Mutating an antibody Fv against an Asp23/Gls24 family protein

The target was an Asp23/Gls24 family envelope stress response protein from Bacillota.

Target sequence: MADYIYIKNYSRSGEIGISRRVFEQIVSDAVSRVSGASISPTTAKKMPFNLNSPIKIFFRIDGSVEIKISIILKKGVNSDKVCLAIQEEVARSITAYTESVPFQIELKVASFA

Starting Fv, with heavy chain (HC) and light chain (LC) each numbered sequentially: VH: QVQLVQSGAEVKKPGSSVKVSCKASGGSFRLLRESWVRQAPGQGLEWMGWIWSFFNRPNYAQKFQGRVIITADESSNTAYMELNSLKSEDTAVYYCAKSPNEHTPRKLTIGIGKLSIWGQGTMVTVSS VL: DIVLTQTPLSLPVSLGDQASISCRSSQSLLADGSIIRLHWYLQKPGQSPKLLIYKASERASGVPDRFSGSGSGTDFTLKISRVEAEDLGVYFCSQSRFLRPATFGAGTKLELK

Folding the sequences together gives this model.
């Protein structure tokens, strides 16, 4: 299980690792900049397999990153427009921190609030 | 099923400009990253640049910096490549090409830069 | 920039022959772990290039299994186990190691003796 992805540091010789936790923060901050949506809260209920995280980051064997985000949309918004805006902002933020890492974003609308 | 259809052949004089269009059709496939590649007669493939439509941010090969302008119009699913100050050595077939990124309101995939969808090519001839 | 050197530039064959084409990169194409961003294209006369192999060894959709790719780091090979008439044309290797512009090899013309 990989806990980091490694990127070439343009200003240093070698590579820098980005932890899953830092990656989650980058994604969370990006979503927060999109009006009409928020990240689903972590459930307070106990879960058998600790499946309560609203942001899931998988570092795949081929070096790509899979990103799954559970969101809450405001009632009355155009859900497709807001979801596309989230994708754009998350993609922009990830690209700013990584140059060449392939990634996939998958959104789940958990509820409307 | 997704096709890239380019504008027709052009004959230009040295010093002028050409603007080639590339329209995506045959699905709801949005432009995310479009690449431009040219091929002079009898020669190999030469990368010119690409654009990320989300960022409206082109990236150009150093050879073309200052002469090429790549733009995209998301509403019409059309990308454009404009090459200025044409010279005879710019005579070539110009291709648009893209990676097949999956892009729906719920899913976005940014791939590895393979070019699996190519336009038919646009012959641009620069002669006096 | 990354230079790709293809050999041979011309490869005359008889139908049914095995063919082998080499692509050598001036820099390693192993970035960010195990992702190899080396791809092969076939351009038949009068046609646009078509993707044949991606990630050094993965066949694109609809590509026959007589085509195989291999290699790592800087040395890559495309093999055709039994050349058919439809395989004739120019083969290009290409790299997409970073989000910077791709580069192409000069091409290898596979042609009948």
């Amino acid at each position: 299980m990989a806990d980091y992805i490694y990127i070439k540091n343009y200003s240093r010789s070698g590579e820098i690792g980005i932890s899953r936790r830092v990656f989650e923060q980058i994604v969370s901050d990006a979503v927060s900049r999109v009006s009409g949506a928020s990240i689903s809260p972590t459930t307070a209920k106990k879960m058998p397999f600790n499946l309560n995280s609203p942001i899931k980051i998988f570092f795949r064997i081929d070096g790509s990153v899979e990103i799954k985000i559970s969101i809450i949309l405001k009632k009355g918004v155009n859900s497709d427009k807001v979801c596309l805006a989230i994708q754009e902002e998350v993609a922009r933020s990830i690209t700013a921190y990584t140059e060449s890492v392939p990634f996939q974003i998958e959104l789940k609308v958990a509820s409307f609030a | 099923q997704v096709q890239l259809v380019q504008s027709g052949a052009e004959v230009k004089k040295p010093g002028s400009s050409v603007k080639v269009s590339c329209k995506a059709s045959g699905g709801s496939f949005r432009l995310l990253r479009e690449s431009w590649v040219r091929q002079a007669p009898g020669q190999g493939l030469e990368w010119m640049g690409w654009i990320w439509s989300f960022f409206n941010r082109p990236n150009y090969a150093q050879k073309f910096q200052g002469r090429v302008i790549i733009t995209a119009d998301e509403s019409s699913n059309t990308a454009y490549m404009e090459l200025n100050s044409l010279k005879s050595e710019d005579t070539a077939v110009y291709y648009c090409a893209k990676s097949p990124n999956e892009h729906t309101p719920r899913k976005l995939t940014i791939g590895i830069g393979k070019l699996s969808i190519w336009g038919q090519g646009t012959m641009v001839t620069v002669s006096s | 920039d990354i230079v790709l050197t293809q050999t041979p530039l011309s490869l005359p064959v008889s139908l049914g022959d095995q063919a082998s084409i080499s692509c050598r990169s001036s820099q390693s194409l192993l970035a960010d772990g195990s992702i190899i961003r080396l791809h092969w294209y076939l351009q038949k006369p009068g046609q646009s290039p078509k993707l044949l192999i991606y990630k050094a060894s993965e066949r694109a959709s609809g590509v026959p299994d007589r085509f195989s790719g291999s290699g790592s780091g800087t040395d890559f090979t495309l093999k055709i186990s039994r050349v058919e008439a439809e395989d004739l044309g120019v083969y290009f290797c290409s790299q997409s190691r970073f989000l910077r512009p791709a580069t192409f090899g000069a091409g290898t013309k596979l042609e009948l003796k």

All structures and binding effects were predicted by computer, not measured.

The LC L99Y mutant was predicted to bind more weakly than its parent, the starting design. In CDR-L3, Leu99 had rested against target Glu99 and Ser100, whereas the tyrosine met target Thr95 instead. The larger ring may not have fitted the original site.

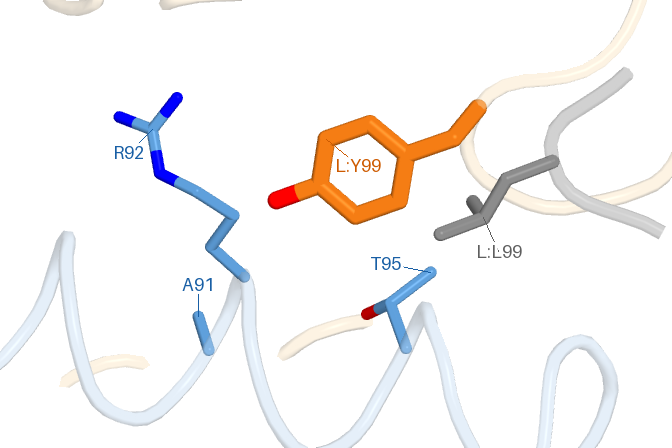
LC L99Y near target Ala91, Arg92 and Thr95, with the parent overlaid on the mutant's pose (old side chain gray, new orange, target residues blue). Only one of the repeated predictions is pictured each time, with dashes for its possible hydrogen bonds; the text counts only contacts that most of the models share.

After HC K107A + LC L99M, modelled binding was worse than the parent's. HC Lys107 had lain against target Gln104, and LC Leu99 against target Glu99 and Ser100. The mutant could not be placed reliably on the target, so its contacts were unknown, and neither mutation could be blamed alone.

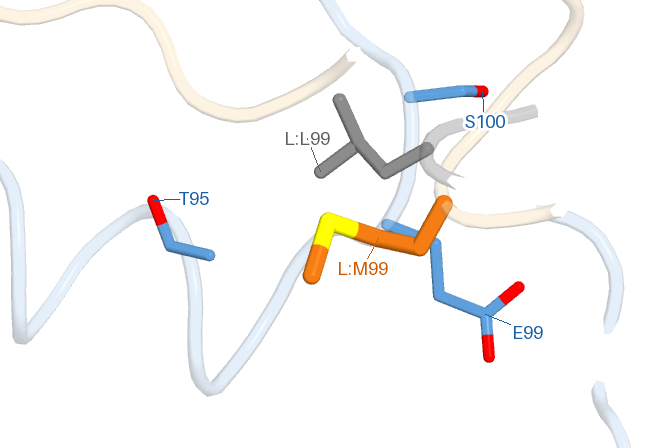
LC L99M overlaid on the parent's pose, near target Thr95, Glu99 and Ser100.

The HC I110E + LC S34Y mutant was expected to lose a great deal of affinity. HC Ile110 had packed against target Phe103 and paired with its backbone, while LC Ser34 had hydrogen-bonded to the backbone of target Ile61. No dependable complex emerged. A carboxylate beside a phenyl ring was plausibly costly, but the bulky tyrosine could also have contributed.

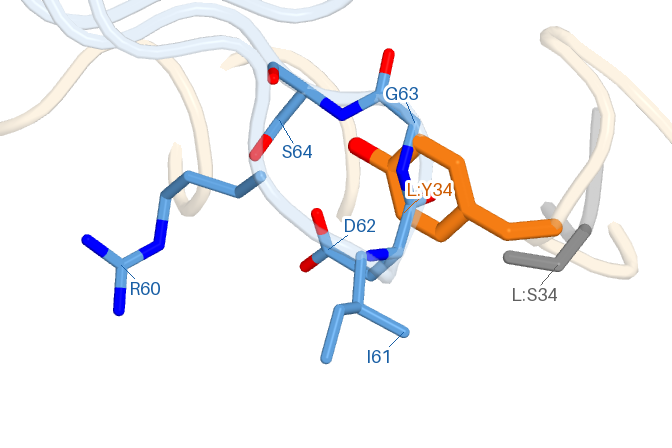
LC S34Y overlaid on the parent's pose, beside target Arg60 through Ser64.

For HC F55L + LC D32S, the prediction was improved binding. HC Phe55 had contacted target Ala91 and Arg92, and leucine retained only Arg92. LC Asp32 had merely grazed the target, whereas serine touched target Ile5 and hydrogen-bonded to the Tyr6 backbone. Elsewhere, HC Arg57 gained a hydrogen bond to target Thr95, and LC Arg97 gained a salt bridge to target Glu15 and a backbone hydrogen bond to Ser100. A small, neutral serine may have approached the target strand more easily, although neither mutation was tested alone. This mutant became the parent.

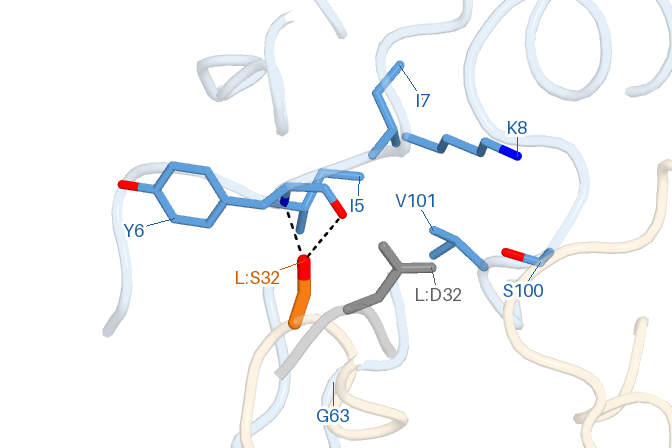
LC D32S with target Ile5, Tyr6, Ile7 and Lys8.

Adding HC T109V was predicted to make little difference to binding. Thr109 had only brushed target Phe103 and Gln104. The similarly sized valine packed against Gln104, but HC Lys107 lost its contact there, and hydrogen bonds from LC Ser34 and LC Arg97 disappeared. Gains and losses perhaps cancelled, and the parent was kept.

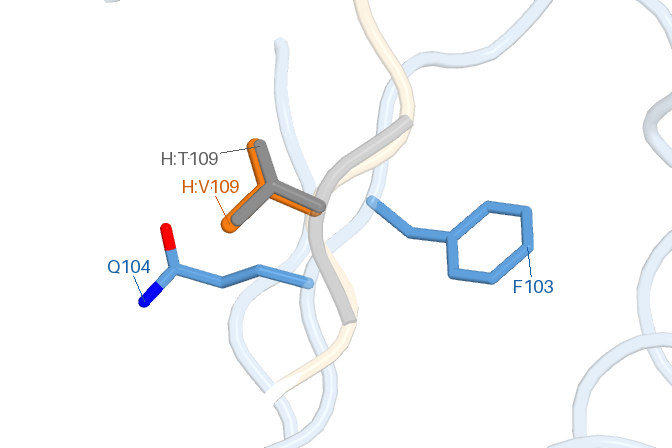
HC T109V beside target Phe103 and Gln104.

The computed affinity of the HC G111I mutant was higher than the parent's. Gly111 had scarcely reached target Pro102, and isoleucine made no lasting target contact. Neighbouring HC Ile112 gained contact with target Ser100, while LC Ser34, Ile35 and Arg37 lost contacts with target Ile61, Gly63 and Ser100, respectively. These changes did not readily explain the gain; replacing a flexible glycine may have steadied CDR-H3. The mutation was carried forward.

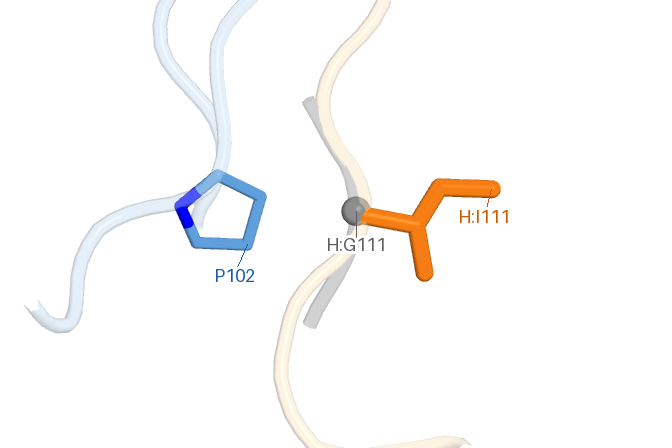
HC G111I with target Pro102.

The HC R106Y mutant was expected to show weaker binding than the parent. Arg106 had formed a salt bridge with target Asp80 and lain against Cys83 and Leu107. Tyrosine preserved the Cys83 contact and the backbone pairing with Leu107, but lost the Leu107 packing and offered Asp80 only a neutral hydrogen bond. HC Glu74 also came near the like-charged target Glu88. A positive charge facing Asp80 seemed to matter, and arginine stayed.

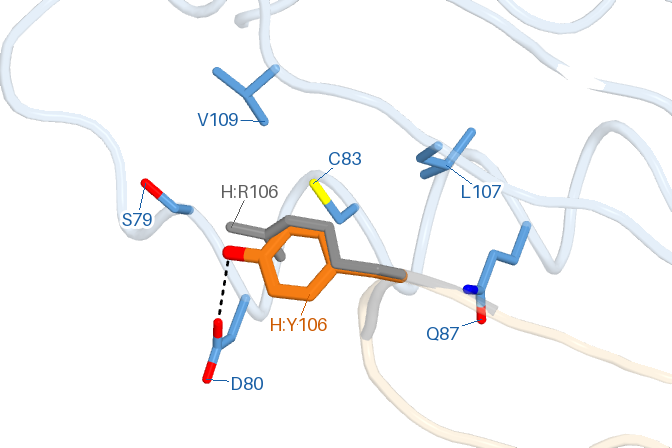
HC R106Y among target Asp80, Cys83, Leu107 and Val109.

With HC H103R, predicted binding was better than the parent's. His103 had touched target Leu84 and hydrogen-bonded to Gln87. Arginine did both and added a hydrogen bond to the Leu84 backbone, probably because its long side chain carried more donors within reach of the helix. This mutant became the parent.

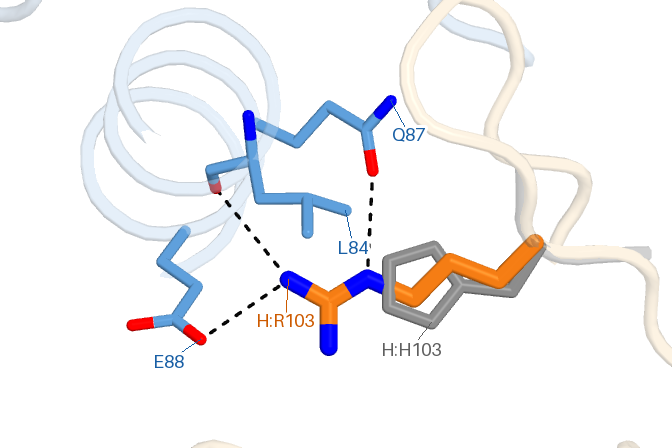
HC H103R beside target Leu84, Gln87 and Glu88.

The HC F54Y mutant was computed to lose much of the parent's affinity. Both rings sat against target Ala91, but in the mutant HC Leu55 lost contact with target Glu88 and HC Arg57 lost its hydrogen bond to target Thr95. HC Lys107 newly touched target Glu106. The added hydroxyl may have disturbed the seating of CDR-H2 on the helix, and phenylalanine was retained.

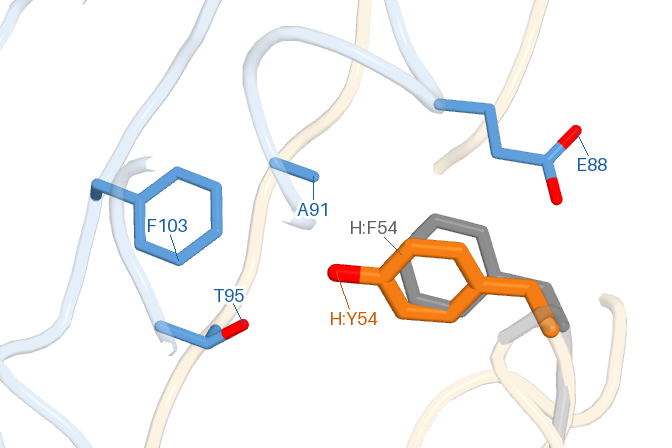
HC F54Y with target Glu88, Ala91, Thr95 and Phe103.

For HC I111V, the prediction was essentially unchanged binding. Both side chains only skimmed target Pro102, although LC Ser32 lost its hydrogen bond to target Tyr6. The result fitted the idea that either branched residue could restrain the loop without gripping the target. Isoleucine stayed.

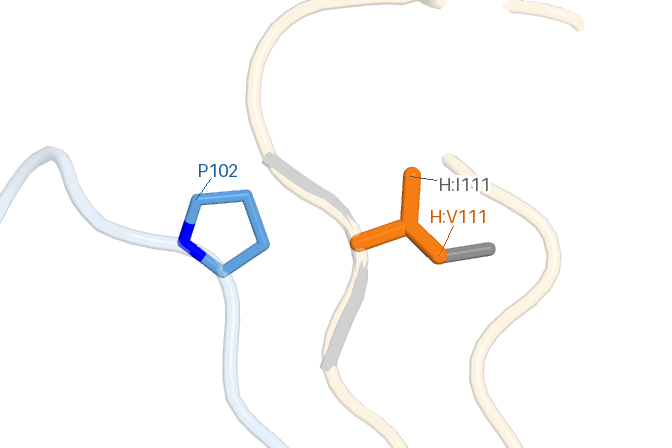
HC I111V with target Pro102.

Adding HC I112F + LC L30I was predicted to make binding far weaker. Like isoleucine, HC Phe112 lay against target Ser100, Val101 and Pro102. LC Leu30 had been marginally in touch with target Glu15, its replacement had no stable partner, and LC Ser32 lost contact with target Ile5. These modest changes neither explained so large a loss nor showed which mutation caused it. Neither was kept.

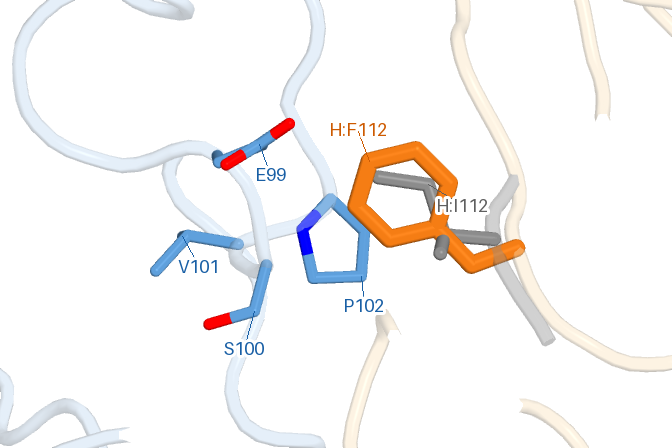
HC I112F beside target Glu99 through Pro102.

The modelled affinity of HC R103Y + LC I35L was much lower than the parent's. HC Tyr103 still touched target Leu84 but lacked arginine's hydrogen bonds to Leu84 and Gln87, while LC Leu35 kept isoleucine's contact with target Asp62. HC Leu55, HC Arg57 and LC Ser32 lost contacts, though HC Lys107 gained some and HC Arg30 formed a salt bridge with target Glu88. The missing hydrogen bonds were a likely cause, but this pair alone could not establish that.

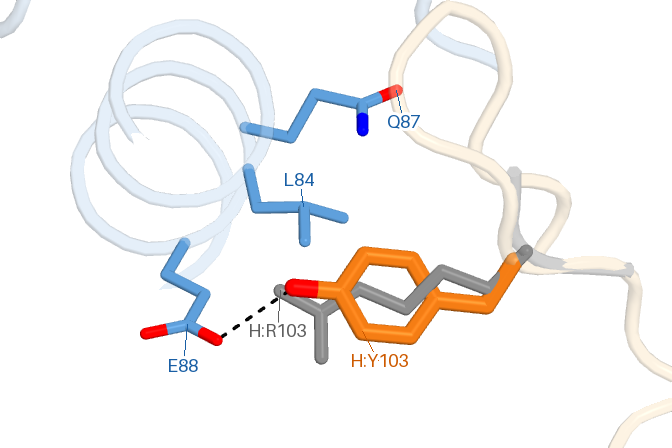
HC R103Y in the double mutant, with target Leu84, Gln87 and Glu88.

The HC P105N mutant was expected to bind on par with the parent. Like proline, asparagine rested on target Asp80 and made a backbone hydrogen bond to Gln87, and it also hydrogen-bonded to Asp80. That addition may have just offset the loss of proline's rigidity. The parent was unchanged.

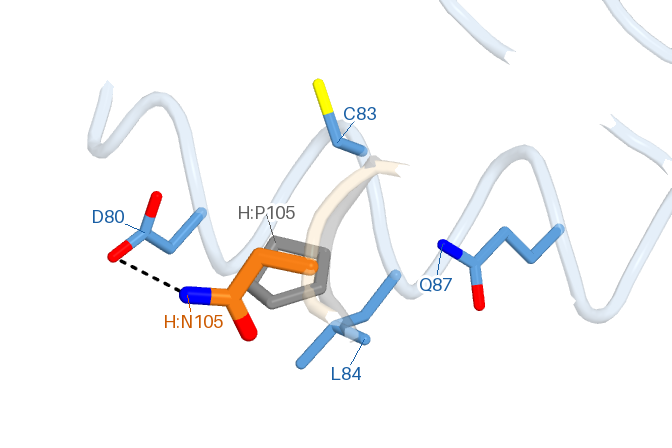
HC P105N near target Asp80, Cys83, Leu84 and Gln87.

After HC R103Y alone, computed binding was far worse than the parent's. Tyrosine again touched target Leu84 without arginine's hydrogen bonds, and HC Leu55 and LC Ser32 lost contacts. New ones from HC Arg30, Trp52 and Leu108 apparently did not compensate. This mutation thus sufficed for a large predicted loss, suggesting that the bond to target Gln87, shared by histidine and arginine, was important.

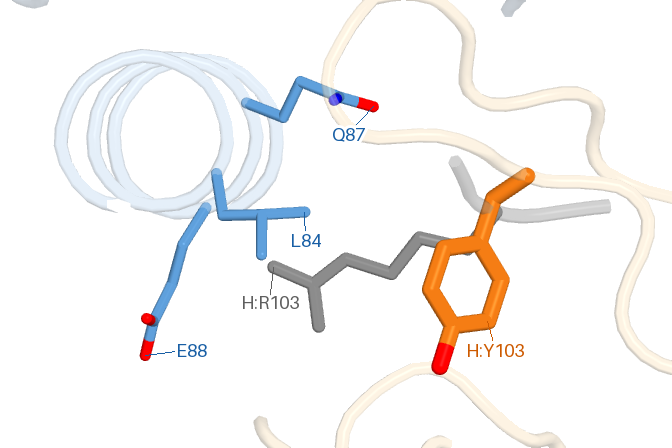
HC R103Y alone, with target Leu84, Gln87 and Glu88.

The HC F54V mutant was predicted to lose affinity. Valine contacted target Arg92 in place of Ala91. As with tyrosine here, HC Leu55 parted from target Glu88 and HC Arg57 lost its bond to target Thr95, although HC Arg33 gained one to the target Glu99 backbone. CDR-H2 seemed to sit best with a plain phenyl ring at this position.

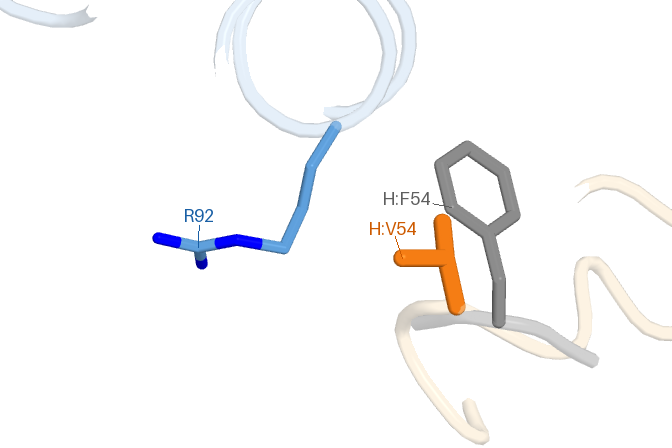
HC F54V near target Arg92, with the parent overlaid on the mutant's pose.

For HC P105G, the prediction was weakened binding. Glycine kept the backbone hydrogen bond to target Gln87 but lost the Asp80 contact that both proline and asparagine had made. HC Thr104, Leu55 and Arg57 also lost contacts, while HC Phe29 and Phe54 gained some. A side chain here probably helped to hold the loop against the helix, and proline stayed.

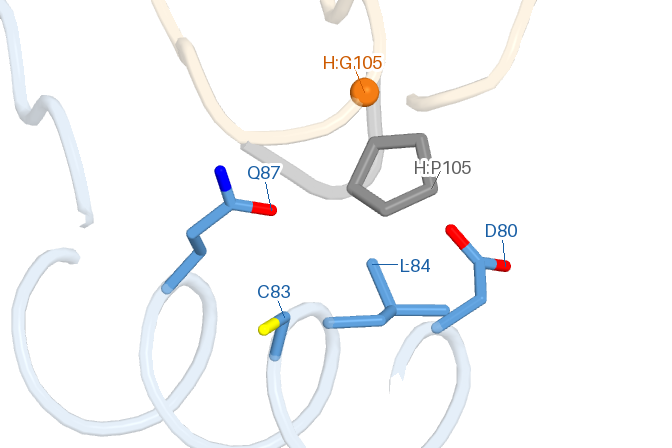
HC P105G near target Asp80, Cys83, Leu84 and Gln87.

The best design carried HC F55L + HC H103R + HC G111I + LC D32S. It was predicted to bind far better than the starting design, and its interface was modelled with confidence.

Final sequence: VH: QVQLVQSGAEVKKPGSSVKVSCKASGGSFRLLRESWVRQAPGQGLEWMGWIWSFLNRPNYAQKFQGRVIITADESSNTAYMELNSLKSEDTAVYYCAKSPNERTPRKLTIIIGKLSIWGQGTMVTVSS VL: DIVLTQTPLSLPVSLGDQASISCRSSQSLLASGSIIRLHWYLQKPGQSPKLLIYKASERASGVPDRFSGSGSGTDFTLKISRVEAEDLGVYFCSQSRFLRPATFGAGTKLELK

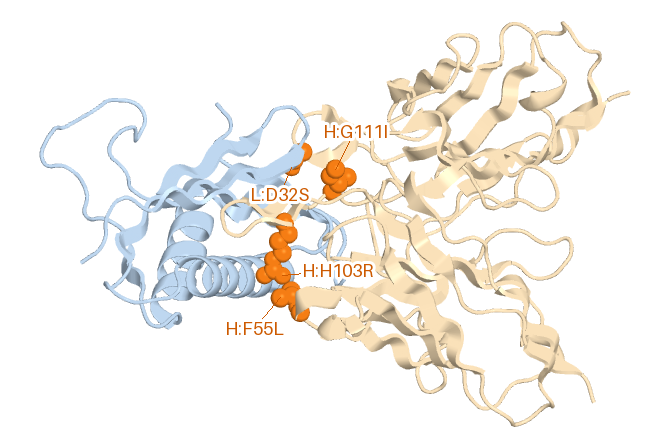
The final complex, with the target pale blue, the binder pale orange and the mutated side chains as orange spheres.

Overall, the predictions favored a CDR-H3 whose Arg106, Leu108 and Ile110 paired, backbone to backbone, with target Leu107, Ile105 and Phe103. Around this core they favored a long hydrogen-bond donor at HC 103 for target Leu84 and Gln87, a positive charge at HC 106 for target Asp80, proline or asparagine at HC 105, and isoleucine or valine at HC 111. In CDR-H2, Phe54, Leu55 and Arg57 covered the target helix from Glu88 to Thr95. LC Leu99 suited the loop at target Ser100, and LC Ser32 reached target Ile5 and Tyr6, although its benefit was seen only together with HC Leu55.

The predictions argued against tyrosine at HC 54, HC 103, HC 106 or LC 99, valine at HC 54, and glycine at HC 105 or HC 111. Less certainly, since the evidence came from double mutants, they also disfavored a negative charge at HC 110 and an aromatic ring at HC 112, where the best design kept nonpolar isoleucines against target Phe103 and the adjoining loop.